The starting design is a nanobody directed at the ribosomal silencing factor RsfS from Succinivibrionaceae. Every structure and every statement about binding here comes from computational prediction, not measurement.

Target: MTNQAIIENITSAIEDIKGRDISVIDVRETSDVADYYMICTGTSTRHTTAIAEKVSESLHRSGIRTYGIEGEKSGDWVLLDAGSVILHVMIPQARDDYQLEKLYTA

Starting design: EVQLVESGGGLVQAGGSLGLSCSASGLTFPIVFMGWYRQAPGKQREFVARIGESGGAYYADTVKGRFTISRDNAKNTVYLQMNSLKPEDTAVYYCSSTDILLGDYWGQGTLVTVSS

In silico complex, binder last:
């Protein structure tokens, strides 16, 4: 499955569950864990968790494998591992605090 | 400060097995991947496997079905069980820790040599 197909599936699933402010960052030069990071905002810790779960379900329905969800207990920052693409779902405060776009687009 | 110490490298015959381990200390952030990379002489470092705290494992295509990564969160230790080894698996194997906020940390590496 290509990175573009994974990114498009994730984008559509986030939009369907009203996730906000989707960023896509090519991290091949700045990260050793993935080719792309995707970042979006959920309005609450329940919403961030729901986004990650909805995206995971959407990827599985499309035959795209996932490799775990991290951070669900707190929900401030939930990570879905889709292999070459990693989705970060954050509440606004966490997104402002960590500024992953700034760290990885340098 | 994050420190990673690998062990278990050595010389092994093709078709054989070898287990690597890596002890980590100083991991302070909420989301950390641990993994293994390798670098053969004259080649770029390449991804082998990674594992998150939840236990989900992701492998390079070249090692799927032959290598197994596992993690003991209580001991901050990651393992790589390598089976059905081939001469092309010969490389220095580096343990890695990726803190999404602080970046990557690397061990010094452990040499694995697979003879034909």
């Amino acid at each position: 499955m290509t990175n573009q197909a994974i990114i498009e599936n994730i984008t559509s699933a986030i939009e369907d569950i009203k996730g906000r402010d989707i960023s896509v960052i090519d991290v091949r030069e700045t990260s050793d864990v993935a080719d792309y990071y995707m970042i979006c905002t959920g309005t609450s810790t329940r919403h961030t968790t729901a986004i990650a779960e909805k995206v995971s379900e959407s990827l599985h329905r499309s035959g795209i494998r996932t490799y775990g969800i991290e951070g669900e207990k707190s929900g401030d920052w939930v990570l879905l591992d889709a292999g070459s693409v990693i989705l970060h779902v954050m509440i606004p405060q966490a997104r402002d605090d960590y500024q992953l776009e700034k760290l990885y687009t340098a | 400060e994050v420190q990673l110490v690998e062990s278990g490298g050595g010389l092994v015959q093709a078709g054989g097995s070898l287990g690597l381990s890596c002890s980590a200390s100083g991991l302070t952030f909420p989301i950390v991947f641990m993994g293994w990379y390798r670098q053969a002489p004259g080649k770029q470092r390449e991804f082998v496997a990674r594992i998150g705290e939840s236990g989900g494992a992701y492998y390079a295509d070249t090692v799927k079905g032959r290598f197994t990564i596992s993690r003991d969160n209580a001991k901050n230790t990651v393992y790589l069980q390598m089976n059905s080894l081939k001469p092309e698996d010969t490389a220095v194997y580096y343990c890695s820790s990726t803190d999404i906020l602080l970046g990557d940390y690397w061990g010094q590496g452990t040499l694995v040599t697979v003879s034909s």

Residues are numbered sequentially along each chain, without an antibody numbering scheme. The nanobody lies across the target's strands, with CDR1 on target Trp77 and Leu79 and CDR3 reaching a neighbouring helix. In CDR2, binder Arg50 forms a salt bridge with target Asp81, while framework Tyr37 and Arg45 hold target Asp32. Each step modifies the baseline, the best design so far, and is compared with it.

## Step 1: positions 33 and 54

Binder Phe33 rests on target Leu79, Asp81 and Ile86, and binder Ser54 hydrogen-bonds to target Glu70. With p.Phe33Met/p.Ser54Gly applied, predicted binding is greatly reduced. No reliable pose emerges. Losing a rigid ring, a hydroxyl, or both could be responsible.

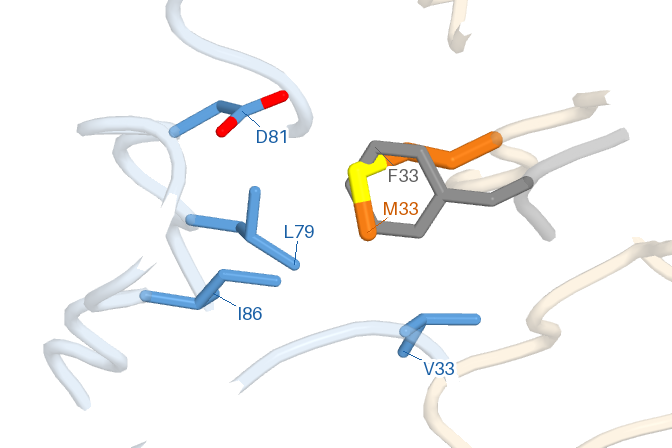
The p.Phe33Met swap near target Leu79, Asp81 and Ile86, with the old side chain gray, the new one orange and target residues blue. Throughout, dashed lines are the polar contacts of just the one model drawn; the discussion ignores those that don't recur across predictions.

## Step 2: positions 100 and 101

Binder Ile100 sits among target Tyr37, Trp77, His88, Leu100 and Tyr104, and binder Leu101 touches target Trp77 and Tyr98. In the p.Ile100Ala/p.Leu101Ile variant, predicted recognition is far poorer than in the baseline. Its placement is uncertain. Alanine offers little packing surface, and isoleucine branches closer to the backbone than leucine, so either may unsettle CDR3.

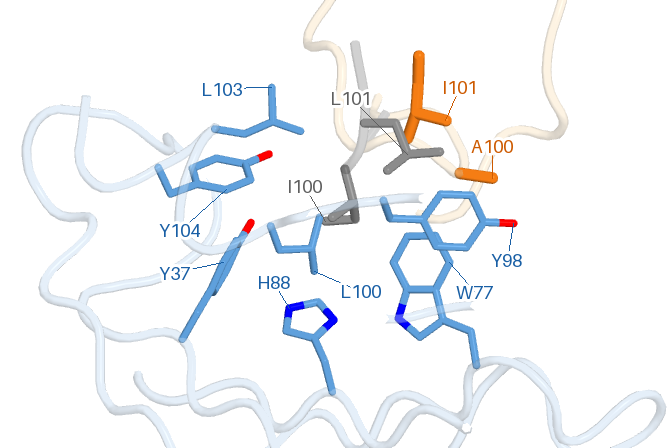
The p.Ile100Ala/p.Leu101Ile variant overlaid on the earlier pose, near target Tyr37, Trp77 and Tyr98.

## Step 3: positions 100 and 101 again

The same binder residues, which flank target Trp77, now become glutamate and valine. Compared with the baseline, the binder carrying p.Ile100Glu/p.Leu101Val shows a large predicted loss of affinity. The model cannot place it with confidence. A carboxylate probably suits this largely nonpolar patch poorly, and valine has less reach than leucine.

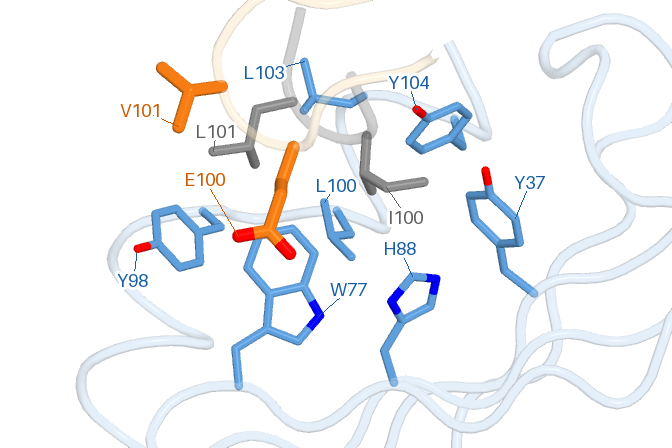
The p.Ile100Glu/p.Leu101Val variant overlaid on the earlier pose, near target Trp77, His88 and Tyr104.

## Step 4: position 99

Next is p.Asp99Met, at a CDR3 residue that only grazes target Tyr104. The prediction is that it reduces binding. Methionine finds no lasting partner, and the contact with target Leu100 passes from binder Ile100 to binder Leu101. Asp99 may therefore help shape the loop, though the contacts alone do not explain the loss.

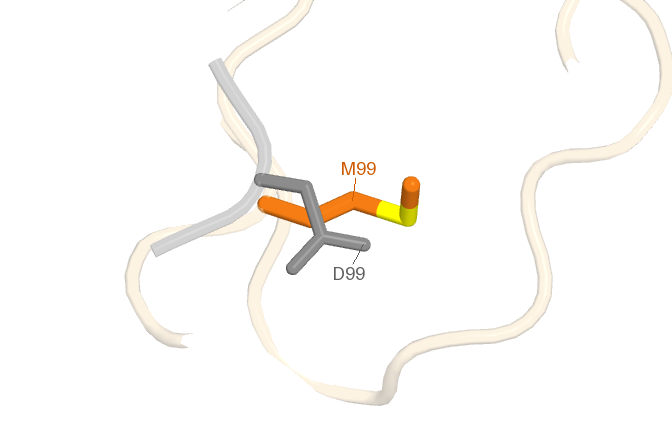
The p.Asp99Met swap, with no target residue near enough to draw.

## Step 5: positions 31 and 101

Here p.Ile31Glu/p.Leu101Asn is examined. Binder Ile31 lies against target Trp77 and Leu79, and binder Leu101 against target Trp77 and Tyr98. Predicted binding is sharply diminished, and no dependable pose remains. Both swaps bring polar groups to a hydrophobic surface, which plausibly costs water contacts without supplying new partners.

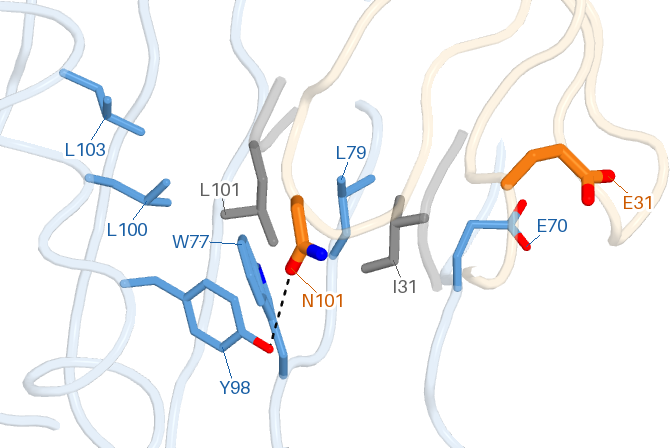
The p.Ile31Glu/p.Leu101Asn swaps near target Glu70, Trp77, Leu79 and Tyr98.

## Step 6: positions 54 and 57

Binder Ser54 bonds to target Glu70 through both backbone and side chain, while binder Ala57 just brushes target Tyr67. The p.Ser54Gly/p.Ala57Thr variant, set against the baseline, is predicted to be a weaker binder. Gly54 keeps only the backbone bond, Thr57 stays peripheral, and binder Glu53 no longer lies close to the like charge of target Glu70. The missing hydroxyl is a likely cost. Since the pose survives Gly54 here, suspicion for step 1 shifts toward the loss of binder Phe33.

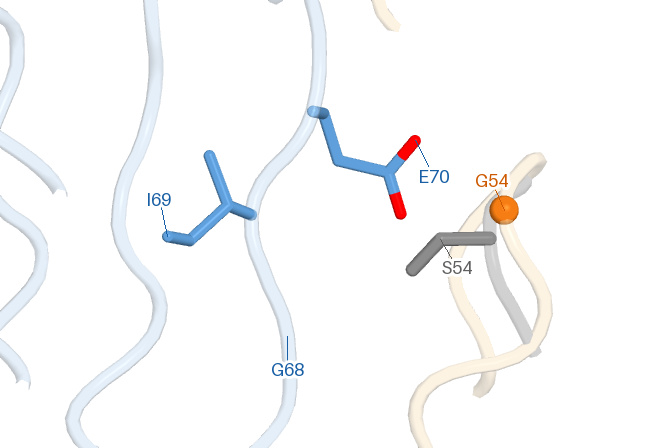
The p.Ser54Gly swap beside target Gly68, Ile69 and Glu70.

## Step 7: positions 54 and 99

These swaps replace binder Ser54, the partner of target Glu70, and binder Asp99, at the fringe of target Tyr104. With p.Ser54His/p.Asp99Met applied, binding is expected to fall steeply. The complex has no trustworthy pose. Met99 alone is milder, so histidine probably adds to the damage, perhaps because its ring fits poorly against the target strand.

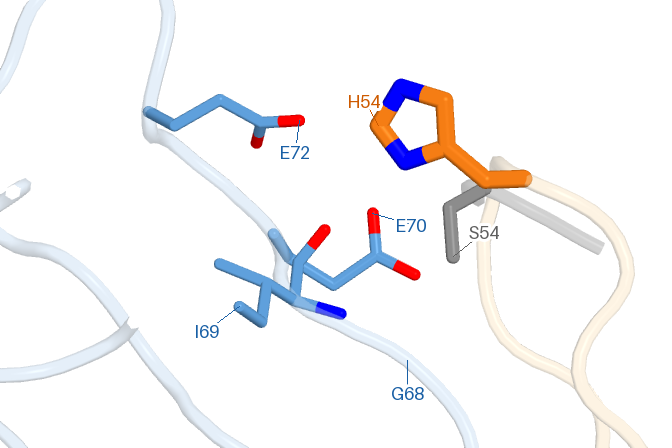
The p.Ser54His swap near target Ile69, Glu70 and Glu72.

## Step 8: positions 56 and 99

Binder Gly56 and Asp99 make only glancing contact with target Tyr67 and Tyr104, respectively. In the p.Gly56His/p.Asp99Tyr variant, modelled recognition is much poorer than in the baseline. No convincing pose is found. Such faint contacts cannot explain this, but glycine and aspartate often support turns that bulky rings may disturb.

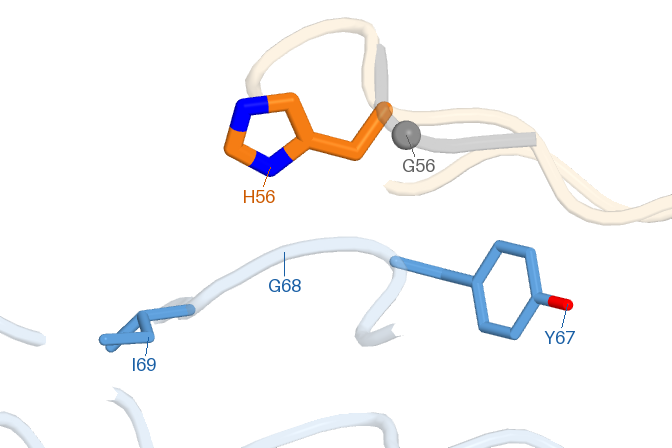
The p.Gly56His swap beside target Tyr67, Gly68 and Ile69.

## Step 9: positions 100 and 104

Binder Ile100 occupies the patch between target Tyr37, Trp77 and the helix, and binder Asp104 presses against the like-charged target Asp32. Compared with the baseline, the binder carrying p.Ile100Arg/p.Asp104Asn shows a predicted gain in affinity and becomes the new baseline.

Arg100 lies along target Trp77 and hydrogen-bonds to its backbone, while Asn104 only skims target Asp32 and Val33. Binder Leu101 takes over the backbone bond to target Tyr104 previously made by binder Ile100. In CDR1, Val32 gains target Glu70 and Leu79, as Ile31 releases target Trp77 and Leu79 and Phe33 releases target Leu79. Relief of charge repulsion and the reseated loops could both contribute, so neither swap can take sole credit.

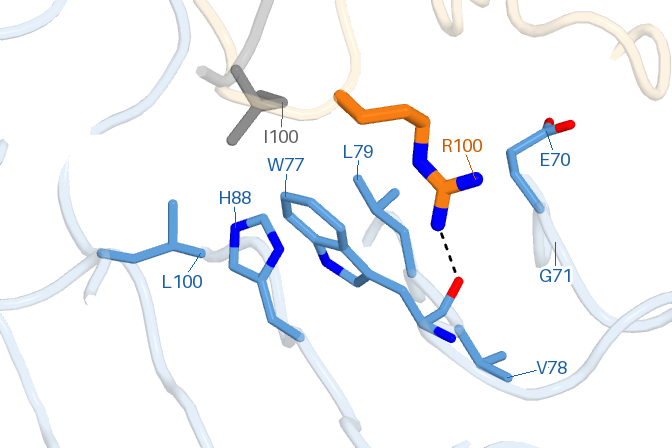
The p.Ile100Arg swap among target Glu70, Trp77, Val78 and Leu79.

## Step 10: positions 50 and 53

Now consider p.Arg50Tyr/p.Glu53Ser. Binder Arg50 pairs with target Asp81 and bonds to the backbone of target Val33 and Gly83, while binder Glu53 makes a backbone bond to target Glu70. The prediction is a severe drop in binding, with no settled pose. Tyrosine cannot reproduce arginine's charged network, making it the likelier cause, although it is not tested alone.

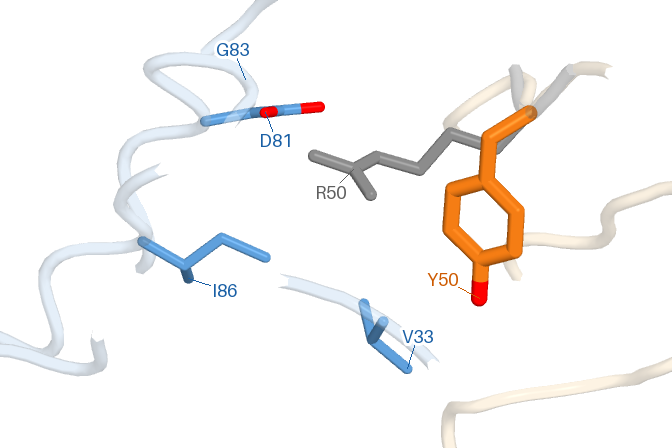
The p.Arg50Tyr swap, with the variant overlaid on the earlier pose, near target Val33, Asp81 and Gly83.

## Step 11: position 104

Here p.Asn104Gln lengthens a binder side chain that lightly touches target Asp32 and Val33. Predicted binding is diminished by it. Glutamine reaches far enough to pack against target Val33, so the contacts give no clear reason for the decline.

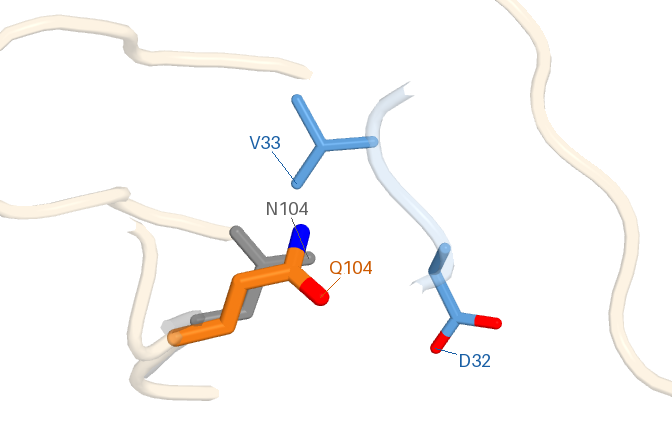
The p.Asn104Gln swap beside target Asp32 and Val33.

## Step 12: positions 29 and 104

Binder Phe29 has no consistent target contact, and binder Asn104 remains at the edge of target Asp32 and Val33. The p.Phe29Ser/p.Asn104Gln variant, set against the baseline, is predicted to be a stronger binder, and both swaps are carried forward.

Gln104 again meets target Val33, Ser29 has no steady partner, and binder Trp106 loses contact with target Asp32. Comparison with step 11 points to Ser29 as the helpful swap, at least alongside Gln104. Its effect is presumably indirect, perhaps through the shape of CDR1.

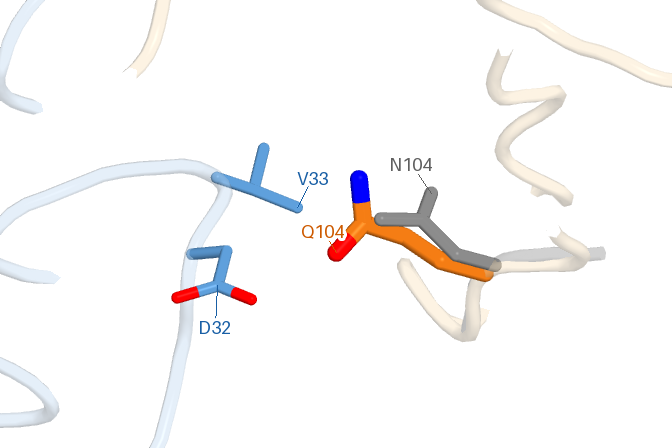
The p.Asn104Gln swap near target Asp32 and Val33.

## Step 13: positions 101 and 102

In this baseline, binder Leu101 touches target Trp77 and Leu103, and binder Leu102 nestles against target Tyr37, Ile86 and His88. With p.Leu101Ile/p.Leu102Trp applied, predicted binding is greatly reduced.

Ile101 contacts target Trp77, Tyr98 and Leu100. Trp102 keeps target Tyr37, hydrogen-bonds to target His88 and takes over the backbone bond to target Tyr104, but loses target Ile86. Binder Trp106 regains target Asp32, while binder Val32 loses target Glu70. The large indole may push the loop out of its preferred seat, though Ile101 could share the blame.

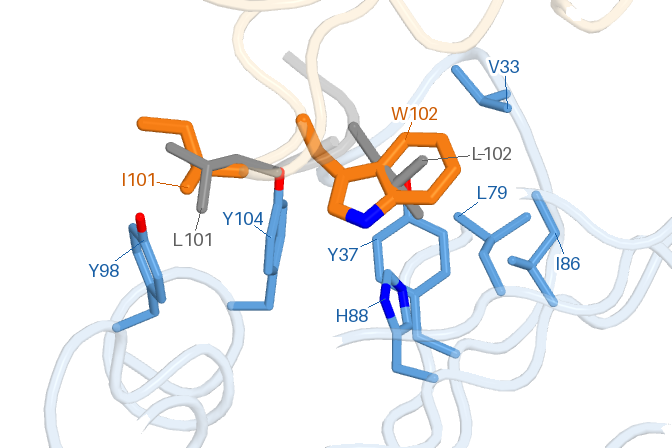
The p.Leu101Ile/p.Leu102Trp swaps among target Tyr37, Ile86, His88 and Tyr104.

## Step 14: position 58

Binder Tyr58 in CDR2 leans on target Tyr67 and Gly83. In the p.Tyr58Arg variant, predicted recognition is improved, and this becomes the baseline. Arginine keeps the same partners, so the contacts do not explain the gain. Its flat guanidinium can pack against an aromatic ring, and its charge may suit nearby target Asp81, although no salt bridge appears.

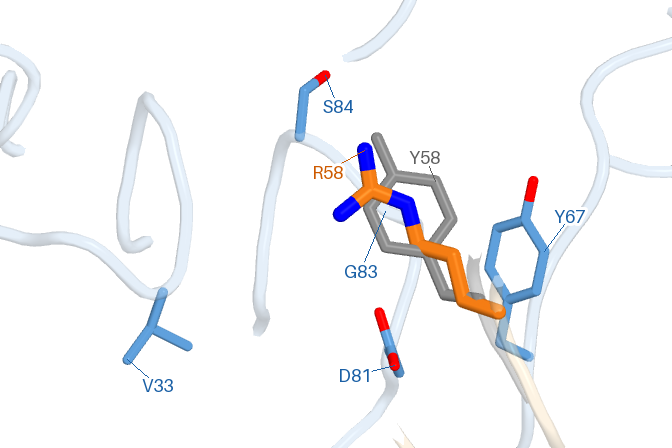
The p.Tyr58Arg swap near target Tyr67, Asp81 and Gly83.

## Step 15: positions 54 and 100

Binder Ser54 bonds to target Glu70, and binder Arg100 to the backbone of target Trp77. Compared with the baseline, the binder carrying p.Ser54Asn/p.Arg100Tyr shows about the same predicted affinity and is not adopted.

Asn54 keeps the backbone bond to target Glu70 and adds one to the backbone of target Ile69. Tyr100 covers target Trp77 and Leu79 and bonds to the backbone of target Gly71. Each replacement seems to do a similar job to the old residue, though opposing effects could be cancelling.

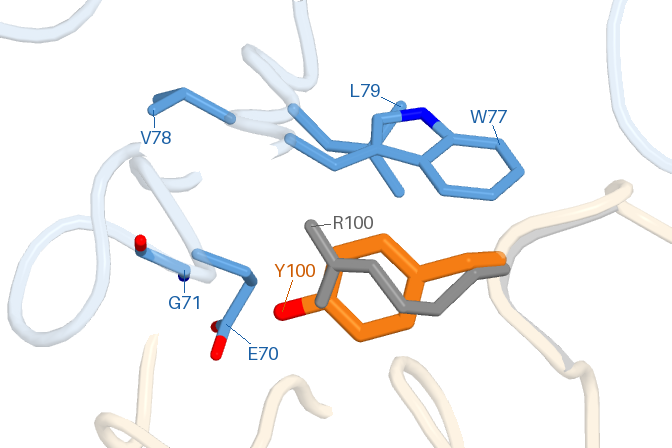
The p.Arg100Tyr swap near target Gly71, Trp77 and Leu79.

## Step 16: positions 53 and 101

Consider p.Glu53Arg/p.Leu101Tyr. Binder Glu53 sits close to the like charge of target Glu70, and binder Leu101 contacts target Trp77, Leu103 and Tyr104. The prediction is that this pair reduces binding, so the baseline stands.

Arg53 forms a salt bridge with target Glu70, Tyr101 adds target Tyr98 and Leu100, and binder Phe33 and Thr98 gain target Val33. However, binder Ser54 loses its bonds to target Glu70, and binder Val32 leaves target Leu79. The new contacts apparently fail to repay those displaced.

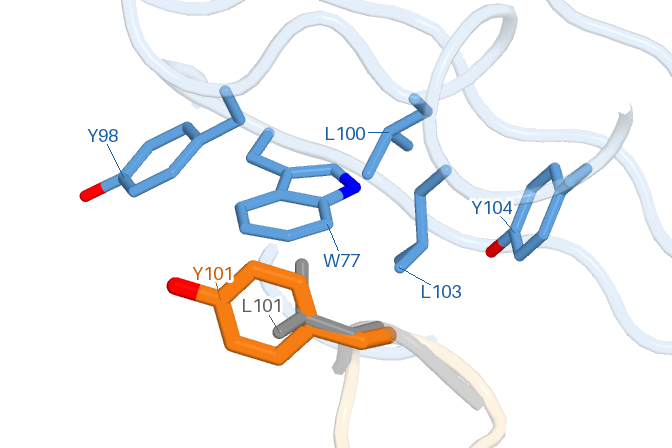
The p.Leu101Tyr swap among target Trp77, Tyr98, Leu100 and Leu103.

## The resulting design

The best design is that of step 14, which differs from the start by p.Phe29Ser/p.Tyr58Arg/p.Ile100Arg/p.Asp104Gln. It is predicted to bind far better than the start, with a confidently modelled interface in which binder Trp106 also touches target Asp32.

Final design: EVQLVESGGGLVQAGGSLGLSCSASGLTSPIVFMGWYRQAPGKQREFVARIGESGGARYADTVKGRFTISRDNAKNTVYLQMNSLKPEDTAVYYCSSTDRLLGQYWGQGTLVTVSS

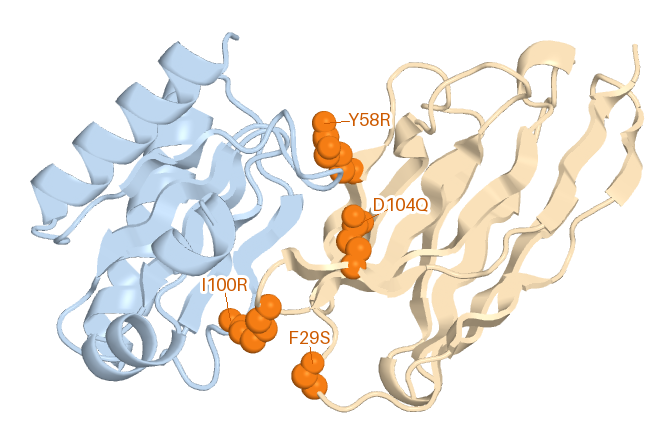
The whole final complex, with the target pale blue, the binder pale orange and side chains that differ from the start as orange spheres.

## What this target wants

The predictions favor a hydrophobic centre with polar anchors around it. Binder Val32 and Phe33 cover target Leu79 and Ile86, while leucines at binder 101 and 102 fit against target Trp77, Leu103, Tyr37 and His88. Binder 100 appears to suit a large side chain that both packs on target Trp77 and donates a hydrogen bond, such as arginine or possibly tyrosine.

Around the acidic rim, the models favor binder Arg50 at target Asp81, binder Tyr37 and Arg45 at target Asp32, and binder Arg58 at target Tyr67. They also favor a small hydrogen-bond donor at binder 54 facing target Glu70, a neutral amide at binder 104, and serine at binder 29 alongside Gln104.

The predictions argue against acids on the hydrophobic patch, bulky replacements for binder Gly56 or Asp99, and departures from the two CDR3 leucines. Most of that evidence comes from paired swaps, so it is less certain for any single position.